Scientist: The target is phosphohistidine phosphatase from Mucilaginibacter: MKQLMLIRHANALHQYVKGDFERQLSPKGINEAIEMADRVKEAGIKPQLIVTSEAARAESTAQIFAERLGLPAPTTNGVIYAGDQNDLLKIINELPAKKDCIALVGHNPDISNLLYLLTGDLKDVPTATVVLISFEFDDWQLISGGTGTIKWYGSPA

The starting minibinder is: VTEKERREAEVAFEFYLRLLRKSRAALAASTDPDRRRRLKKKIANKEDLLRAVAAEGGVEGMLRQI

Predicted complex (target, then binder):
């Protein structure tokens, strides 16, 4: 059984420095990411690896989750920032076979679109939302449209 | 600022301060000129962020930790 945790980066400052890529998490966003990581921990969910967009807000969200959950430092994938749900699916299909639960930190609309692609569910994915998706097979390469079931969903209060 | 906003700013400041300290440690260990240049820019940007967080949250006293 493979499990994919989708995380939308937490609340970010509008822009007070260079461009969208460098937008930082707001204080609210930092606190929301901590809250959500703690709720994931309390639920007994522990991804083995976090893959994140290289955008500052996504990387910081991933770092907070890794710290709160006691995980290795997140890895980055440069495609996540600008890629659509099909690009994200390709990343998922190439995930390491020996890991069974992996988190991916990304951006909307592509996180919402990917969730819909995998599960058929039109759930809202506000910033800092976490969705755990389960698949009835042991191979990341078999993950495709309609093969996933939502097992856990949480948004910050 | 409200009490909630102040507390949120303190938490955010501590998080970004940890990242700043990691970057400073990486710079101290780095010998590659291009990596050192990128780290110095990252450090300067983080210092600016910390000053902004402290000012908006009314926690300027924390700037002594930078």
């Amino acid at each position: 059984m493979k499990q994919l945790m989708l995380i939308r980066h937490a609340n970010a400052l509008h822009q007070y420095v260079k461009g969208d890529f460098e937008r930082q998490l707001s204080p609210k966003g930092i606190n929301e990411a901590i809250e959500m990581a703690d709720r994931v921990k309390e639920a007994g969910i522990k991804p083995q690896l976090i893959v994140t967009s290289e955008a500052a807000r996504a990387e910081s969200t991933a770092q907070i989750f890794a710290e709160r959950l006691g995980l290795p430092a997140p890895t980055t994938n440069g495609v996540i920032y600008a890629g659509d749900q099909n690009d994200l699916l390709k990343i998922i299909n190439e995930l390491p076979a020996k890991k069974d639960c992996i988190a991916l930190v990304g951006h909307n609309p592509d996180i919402s679109n990917l969730l819909y692609l995998l599960t058929g569910d039109l759930k809202d994915v506000p910033t800092a939302t976490v969705v755990l998706i389960s698949f009835e097979f042991d191979d990341w390469q078999l993950i495709s449209g309609g093969t996933g079931t939502i097992k856990w969903y949480g948004s910050p209060a | 600022v409200t009490e909630k906003e102040r507390r949120e700013a303190e938490v955010a400041f501590e998080f970004y301060l940890r990242l700043l300290r990691k970057s400073r440690a990486a710079l101290a260990a780095s010998t590659d000129p291009d990596r050192r240049r990128r780290l110095k820019k990252k450090i300067a940007n983080k210092e600016d962020l910390l000053r902004a967080v402290a000012a908006e949250g009314g926690v300027e006293g924390m700037l002594r930790q930078i």

Colleague: All structures and binding outcomes here are computed, not measured.

Scientist: Could you check whether the binder substitutions A9W+R18E give the target a stronger partner?

Colleague: No, a far weaker one is predicted. W9 rests against target P27, which alanine only grazed, but E18 loses arginine's salt bridge to target E67, and neighbouring packing falls away. Charge reversal and added bulk could each contribute.

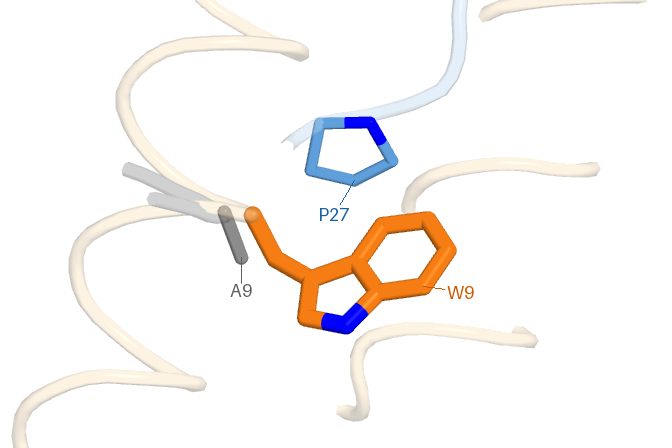
A9W beside target P27, with the old side chain gray, the new one orange and target residues blue. Throughout, dashed lines are the polar contacts of just the one model drawn; only those that persist from model to model count as bonds in the text.

Scientist: Does V11H+F15M+V53L give better affinity than the starting design has?

Colleague: No, much poorer predicted affinity. H11 keeps little of valine's contact with target N31, while L53 gains packing on target P27. The binder shifts, and position 15 trades target I30, S60 and Q63 for I34, E67 and R68, keeping I64. No single substitution can be blamed.

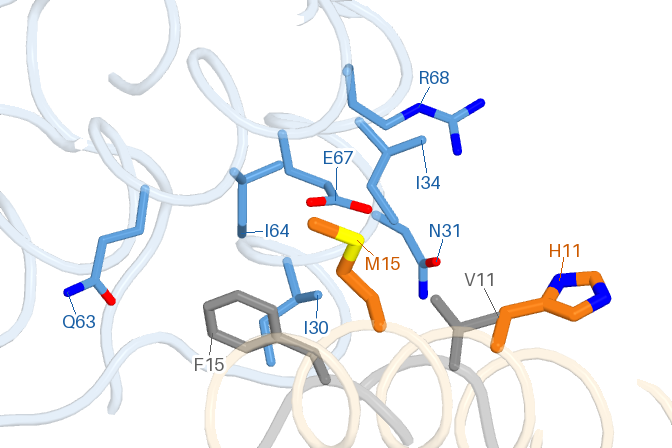
F15M and V11H near target I30, N31, I34 and I64.

Scientist: How does L19Q affect the thermodynamic favourability of binding?

Colleague: It goes up in the prediction, making this the current lead. Leucine only skimmed target S60 and Q63, whereas glutamine hydrogen-bonds to both. Its amide appears to suit these polar neighbours enough to offset the lost salt bridge from binder K22 to target E67.

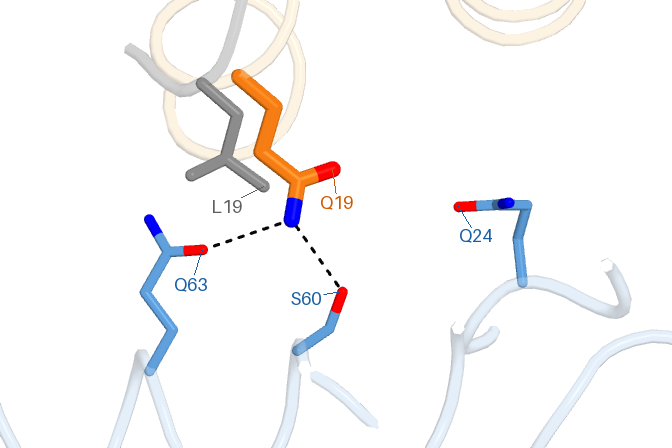
L19Q with target Q24, S60 and Q63.

Scientist: In what direction, if any, would F15L+R18E+K46A move binding?

Colleague: Sharply downward, as modelled. The pose shifts, and leucine reaches only target I34, where phenylalanine covered I30, S60, Q63 and I64. E18 gives up the salt bridge to target E67, and A46 loses lysine's hydrogen bond to target Q24. Any of these losses could matter.

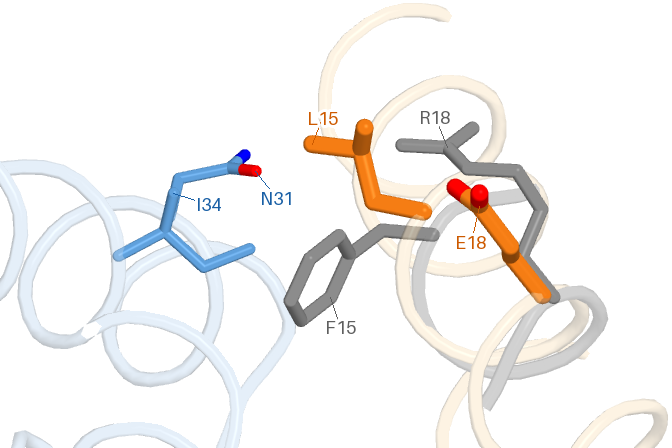
F15L and R18E near target N31 and I34, with the old binder laid onto the new pose.

Scientist: Would Y16F+Q19L+A29E make a stronger partner than the current lead?

Colleague: Yes, a stronger one is predicted, and all three carry forward. Without tyrosine's hydroxyl, position 16 loses its hydrogen bond to the backbone of target L25, but packs against S60 and I64 as well as I30. L19 exchanges its hydrogen bonds for contact with target E67, and E29, like alanine, makes no lasting contact. Binder F15 moves onto target I34, so the shifted pose may fit the hydrophobic surface better.

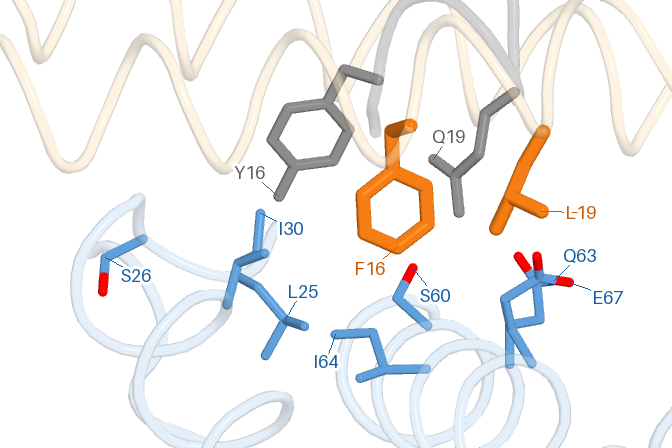
Y16F and Q19L with target L25, I30, S60, I64 and E67.

Scientist: Does K46Q improve affinity?

Colleague: No, computed affinity is far poorer. Lysine only brushes target Q63 in this pose, and glutamine finds no steady partner. That small difference doesn't explain so large a drop.

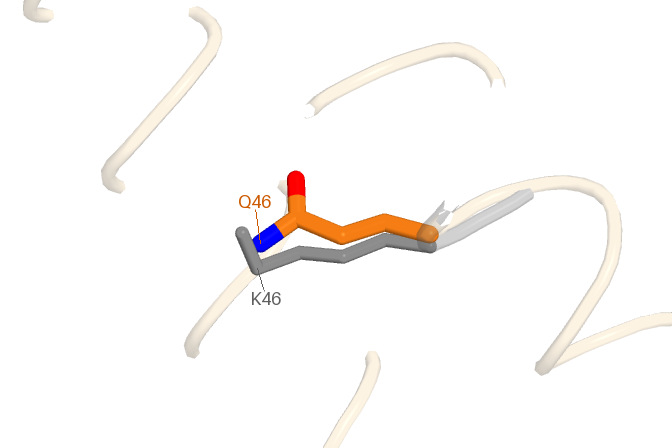
K46Q, with the old binder laid onto the new pose and no target residue close enough to draw.

Scientist: What happens to the favourability of binding with E8D+V11N+V53W?

Colleague: It is predicted to fall steeply. In the current lead, E8 and V11 contact target N31, and V53 lies against target P27. The variant cannot be placed reliably, so its contacts are unknown, and crowding by tryptophan is only a guess.

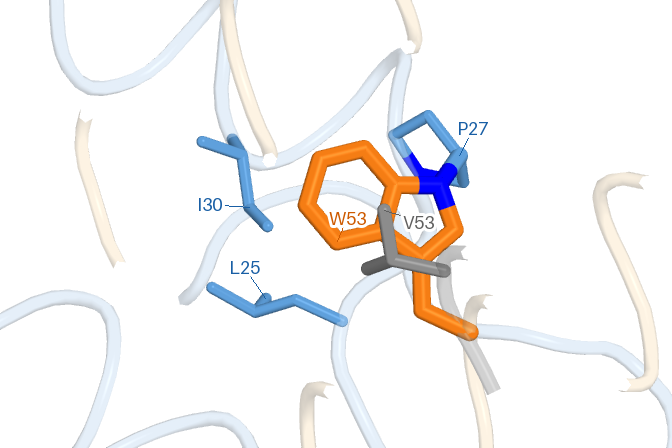
V53W with target L25, P27 and I30.

Scientist: Which way does E8D+R18K+K46F move binding?

Colleague: Far downward, by prediction. D8 preserves the contacts with target N31, and F46 lies more fully against target Q63 than lysine did. K18 stays positive yet loses the salt bridge to target E67. Its shorter reach may matter, though this round doesn't isolate it.

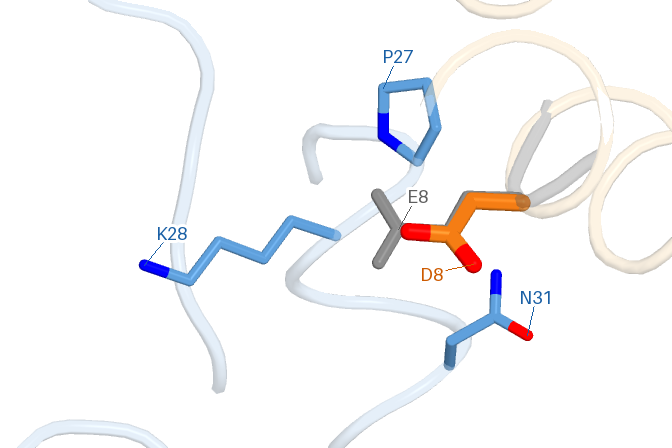
E8D near target P27, K28 and N31.

Scientist: Could you check whether K42I+K46Q gives the target a stronger partner?

Colleague: Yes, it is predicted to, and it becomes the current lead. Q46 now hydrogen-bonds to target Q63, while I42, like the lysine before it, hardly touches the target. Binder R38 gains a salt bridge to target E59 and a hydrogen bond to the backbone of P74. Since K46Q alone fares badly, K42I makes the difference in that background, perhaps by letting the second helix settle with less positive charge near R38.

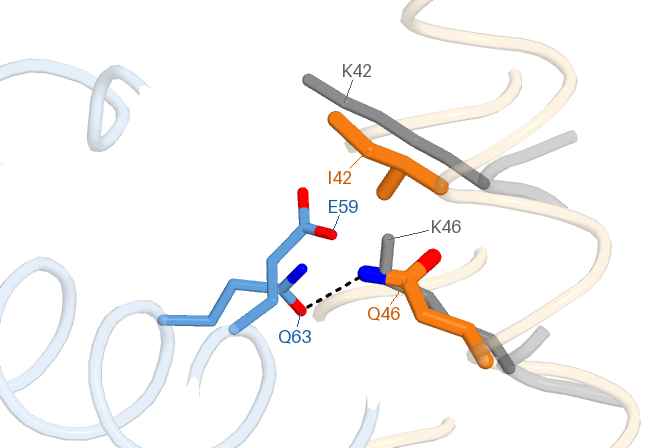
K42I and K46Q with target E59 and Q63.

Scientist: Does E8D+R38Q+I42R give better affinity than this new lead has?

Colleague: No, poorer affinity is expected. D8 retains the backbone hydrogen bond to target N31, but Q38 loses the links to target E59 and P74. R42 forms its own bridge to E59 and meets target Q63, apparently without making up for the losses.

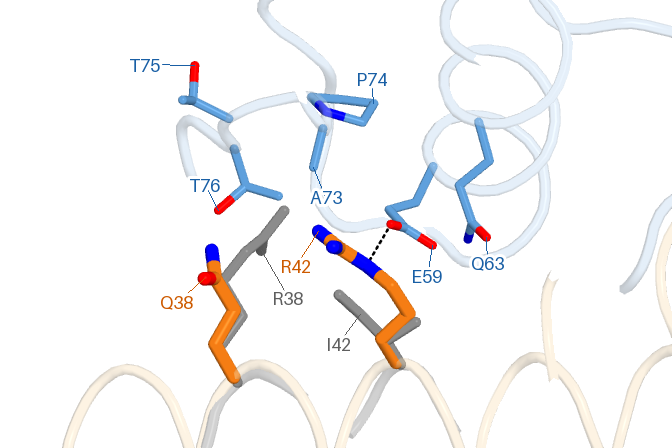
I42R and R38Q with target E59, Q63 and P74.

Scientist: How is the favourability of binding affected by K22Q+D48S?

Colleague: It is essentially unaffected in the prediction, so the current lead stays. The salt bridges from binder K22 to target E67 and binder D48 to target K18 both disappear. S48 hydrogen-bonds to target Q24 and binder R18 picks up E67, which may compensate.

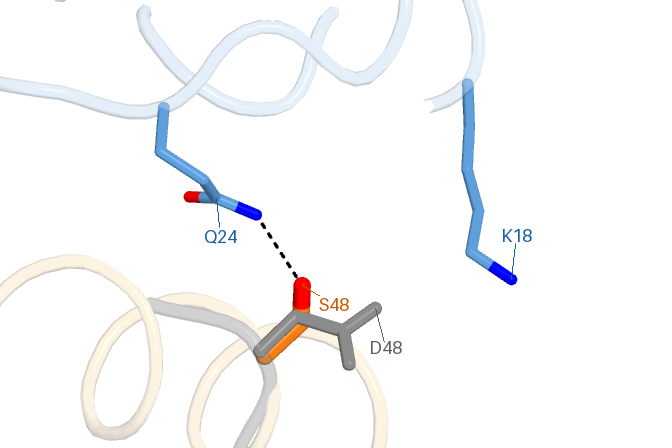
D48S with target K18 and Q24.

Scientist: In what direction would F16D+K22R+E56L take binding?

Colleague: Steeply downward, as computed. D16 keeps target I30 but loses S60 and I64. R22 maintains the bridge to target E67, and L56 keeps target P27 but loses L13. Stripping water from a carboxylate beside hydrophobic residues is costly, so D16 is a plausible but unproven cause.

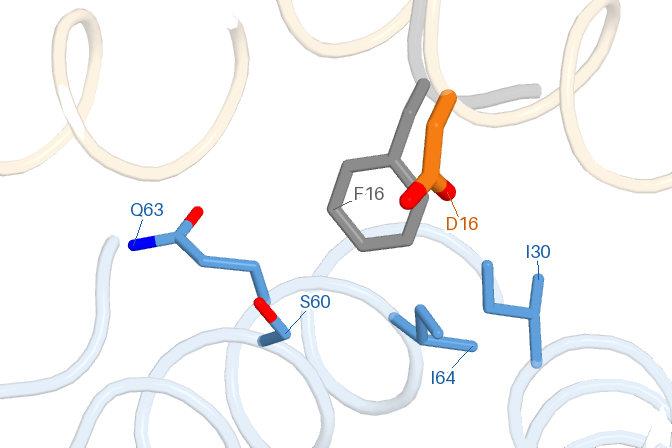
F16D with target I30, S60, Q63 and I64.

Scientist: Is the binder a stronger partner with A9D+K22R+R38Y?

Colleague: No, it is predicted to be much weaker. D9 still meets target P27, now placing a charge against that nonpolar ring, and R22 still pairs with target E67. Y38 hydrogen-bonds to target E59 but lacks arginine's salt bridge and its link to target P74. The changes at 9 and 38 could both hurt.

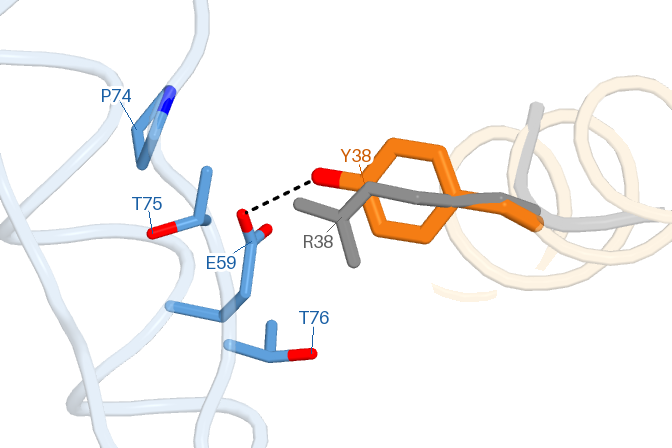
R38Y with target E59, P74, T75 and T76.

Scientist: Does F16K+Q46F bring better affinity?

Colleague: No, far poorer modelled affinity. It removes both the ring lying on target I30, S60 and I64 and the amide bonded to target Q63. No dependable pose emerges, so I can only suspect that lysine's charge suits that hydrophobic patch badly.

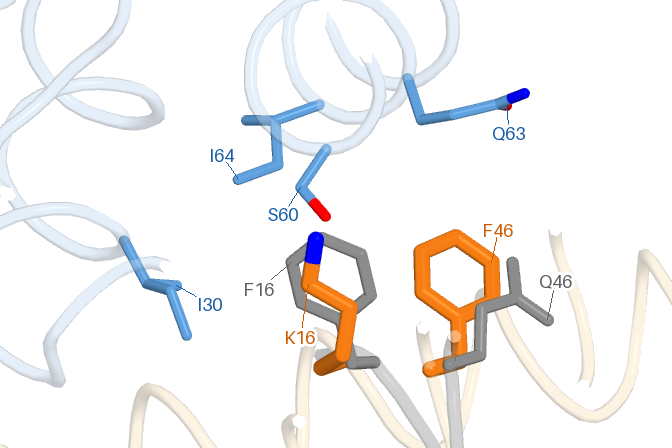
F16K and Q46F with target I30, S60, Q63 and I64.

Scientist: What does A9M+V53I do to the favourability of binding?

Colleague: It goes down in the prediction. Both positions still touch target P27, but binder E56 loses that contact and binder L19 loses target Q63. Larger side chains around the proline may hold the binder away.

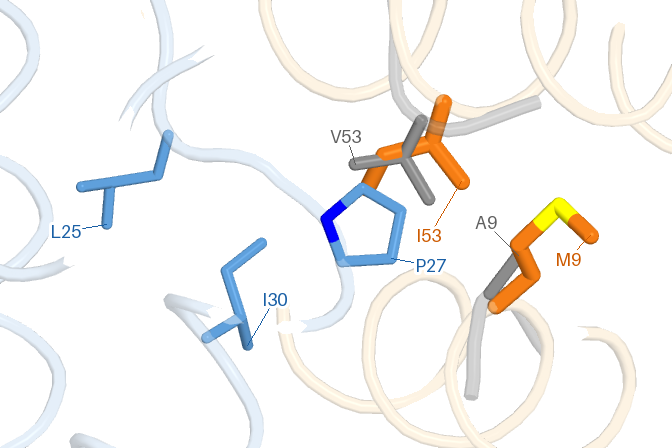
V53I and A9M with target L25, P27 and I30.

Scientist: Which way, if any, does D48E move binding?

Colleague: Predicted binding stays about where it is, and the current lead keeps D48. Glutamate preserves the salt bridge to target K18 and adds contact with target Q24. Either acid seems to fit.

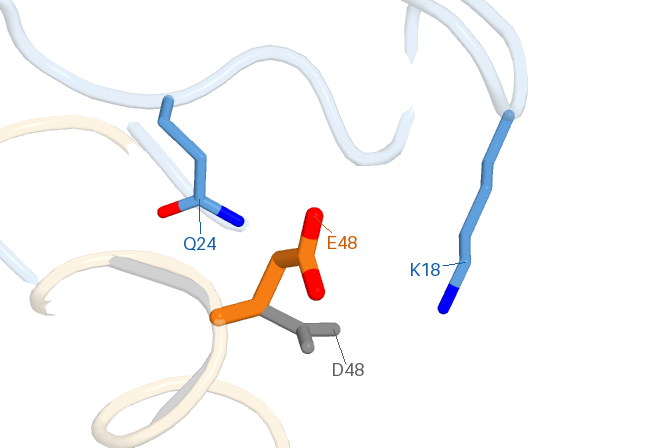
D48E with target K18 and Q24.

Scientist: Could you check whether F16A makes a stronger partner?

Colleague: No, a roughly equivalent one is predicted, so F16 stays. Alanine gives up the packing on target I30, S60 and I64, and binder Q46 loses its bond to target Q63. Gains elsewhere, including a hydrogen bond from binder N45 to the backbone of target A56, may compensate. The ring appears dispensable, so its removal alone is unlikely to explain the rounds with D16 or K16.

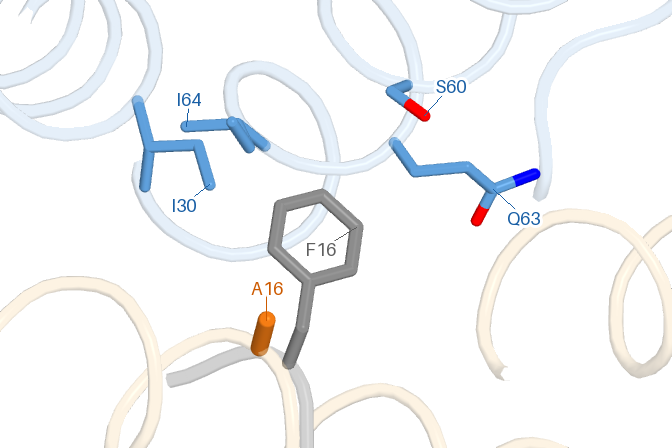
F16A with target I30, S60, Q63 and I64.

Scientist: Does R38P+D48H+L49E give better affinity than the current lead has?

Colleague: No, much poorer affinity is predicted. P38 loses target E59 and P74, and H48 swaps the bridge to target K18 for contacts with Q24. E49 keeps leucine's packing on target Q24, L25 and I30 and adds hydrogen bonds. Burying its charge may outweigh those gains, and proline may also disturb the helix.

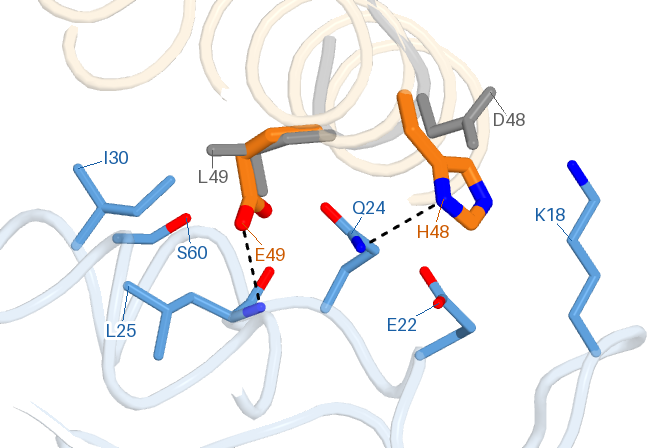
L49E and D48H with target K18, Q24, L25 and I30.

Scientist: How does the favourability of binding respond to F15Y+F16Y+E56R?

Colleague: It drops greatly in the prediction. The current lead's phenylalanines cover target I30, I34 and I64, while its E56 meets target L13 and P27. The variant has no trustworthy pose to explain the drop. Earlier designs accommodate Y16, so that hydroxyl is not always an obstacle.

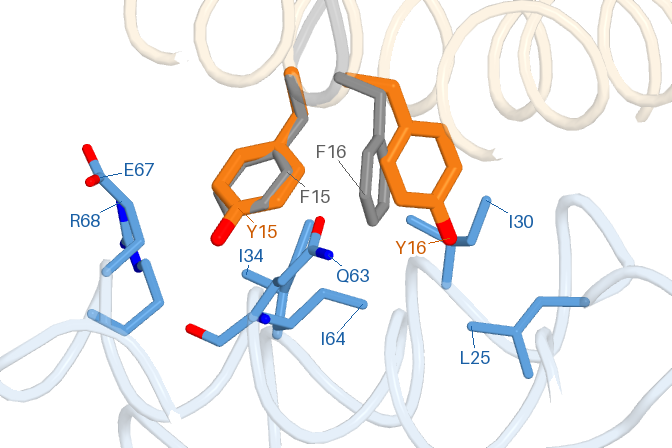
F15Y and F16Y near target I30, I34 and I64, with the variant laid onto the earlier design's pose.

Scientist: Which design is best overall?

Colleague: The one carrying Y16F+A29E+K42I+K46Q, with position 19 back at leucine. It is predicted to bind far better than the start, with a confidently modelled interface: VTEKERREAEVAFEFFLRLLRKSRAALAESTDPDRRRRLKKIIANQEDLLRAVAAEGGVEGMLRQI

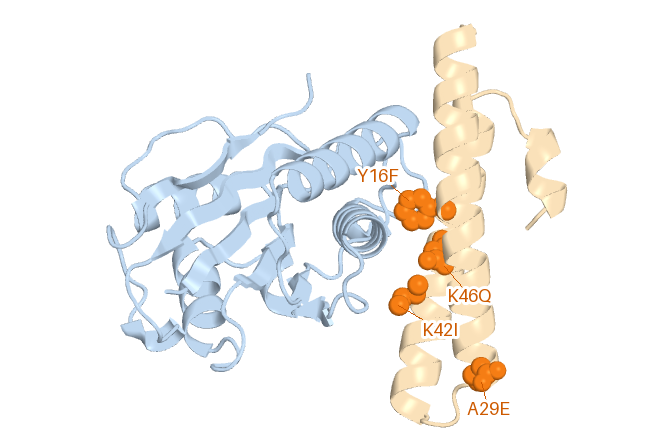
The final complex, with the target pale blue, the binder pale orange and side chains that differ from the start as orange spheres.

Scientist: What does this target want from a binder?

Colleague: The predictions favour nonpolar cover for target L25, I30, I34 and I64, supplied by binder A12, F15, F16 and L49, although alanine serves about as well at 16. Around target P27, they favour compact A9 and V53 over a bulkier pair.

Among polar contacts, they favour binder R38 reaching target E59 and P74, and Q46 bonding to target Q63 when accompanied by I42. Binder E8 and N45 add hydrogen bonds to target N31, Q24 and S60. The salt bridges from binder 22 and 48 look replaceable.

They disfavour designs that put charge at binder 9, 16 or 49, or replace F15, R18 or R38. Those warnings all come from combined substitutions, so each remains an inference.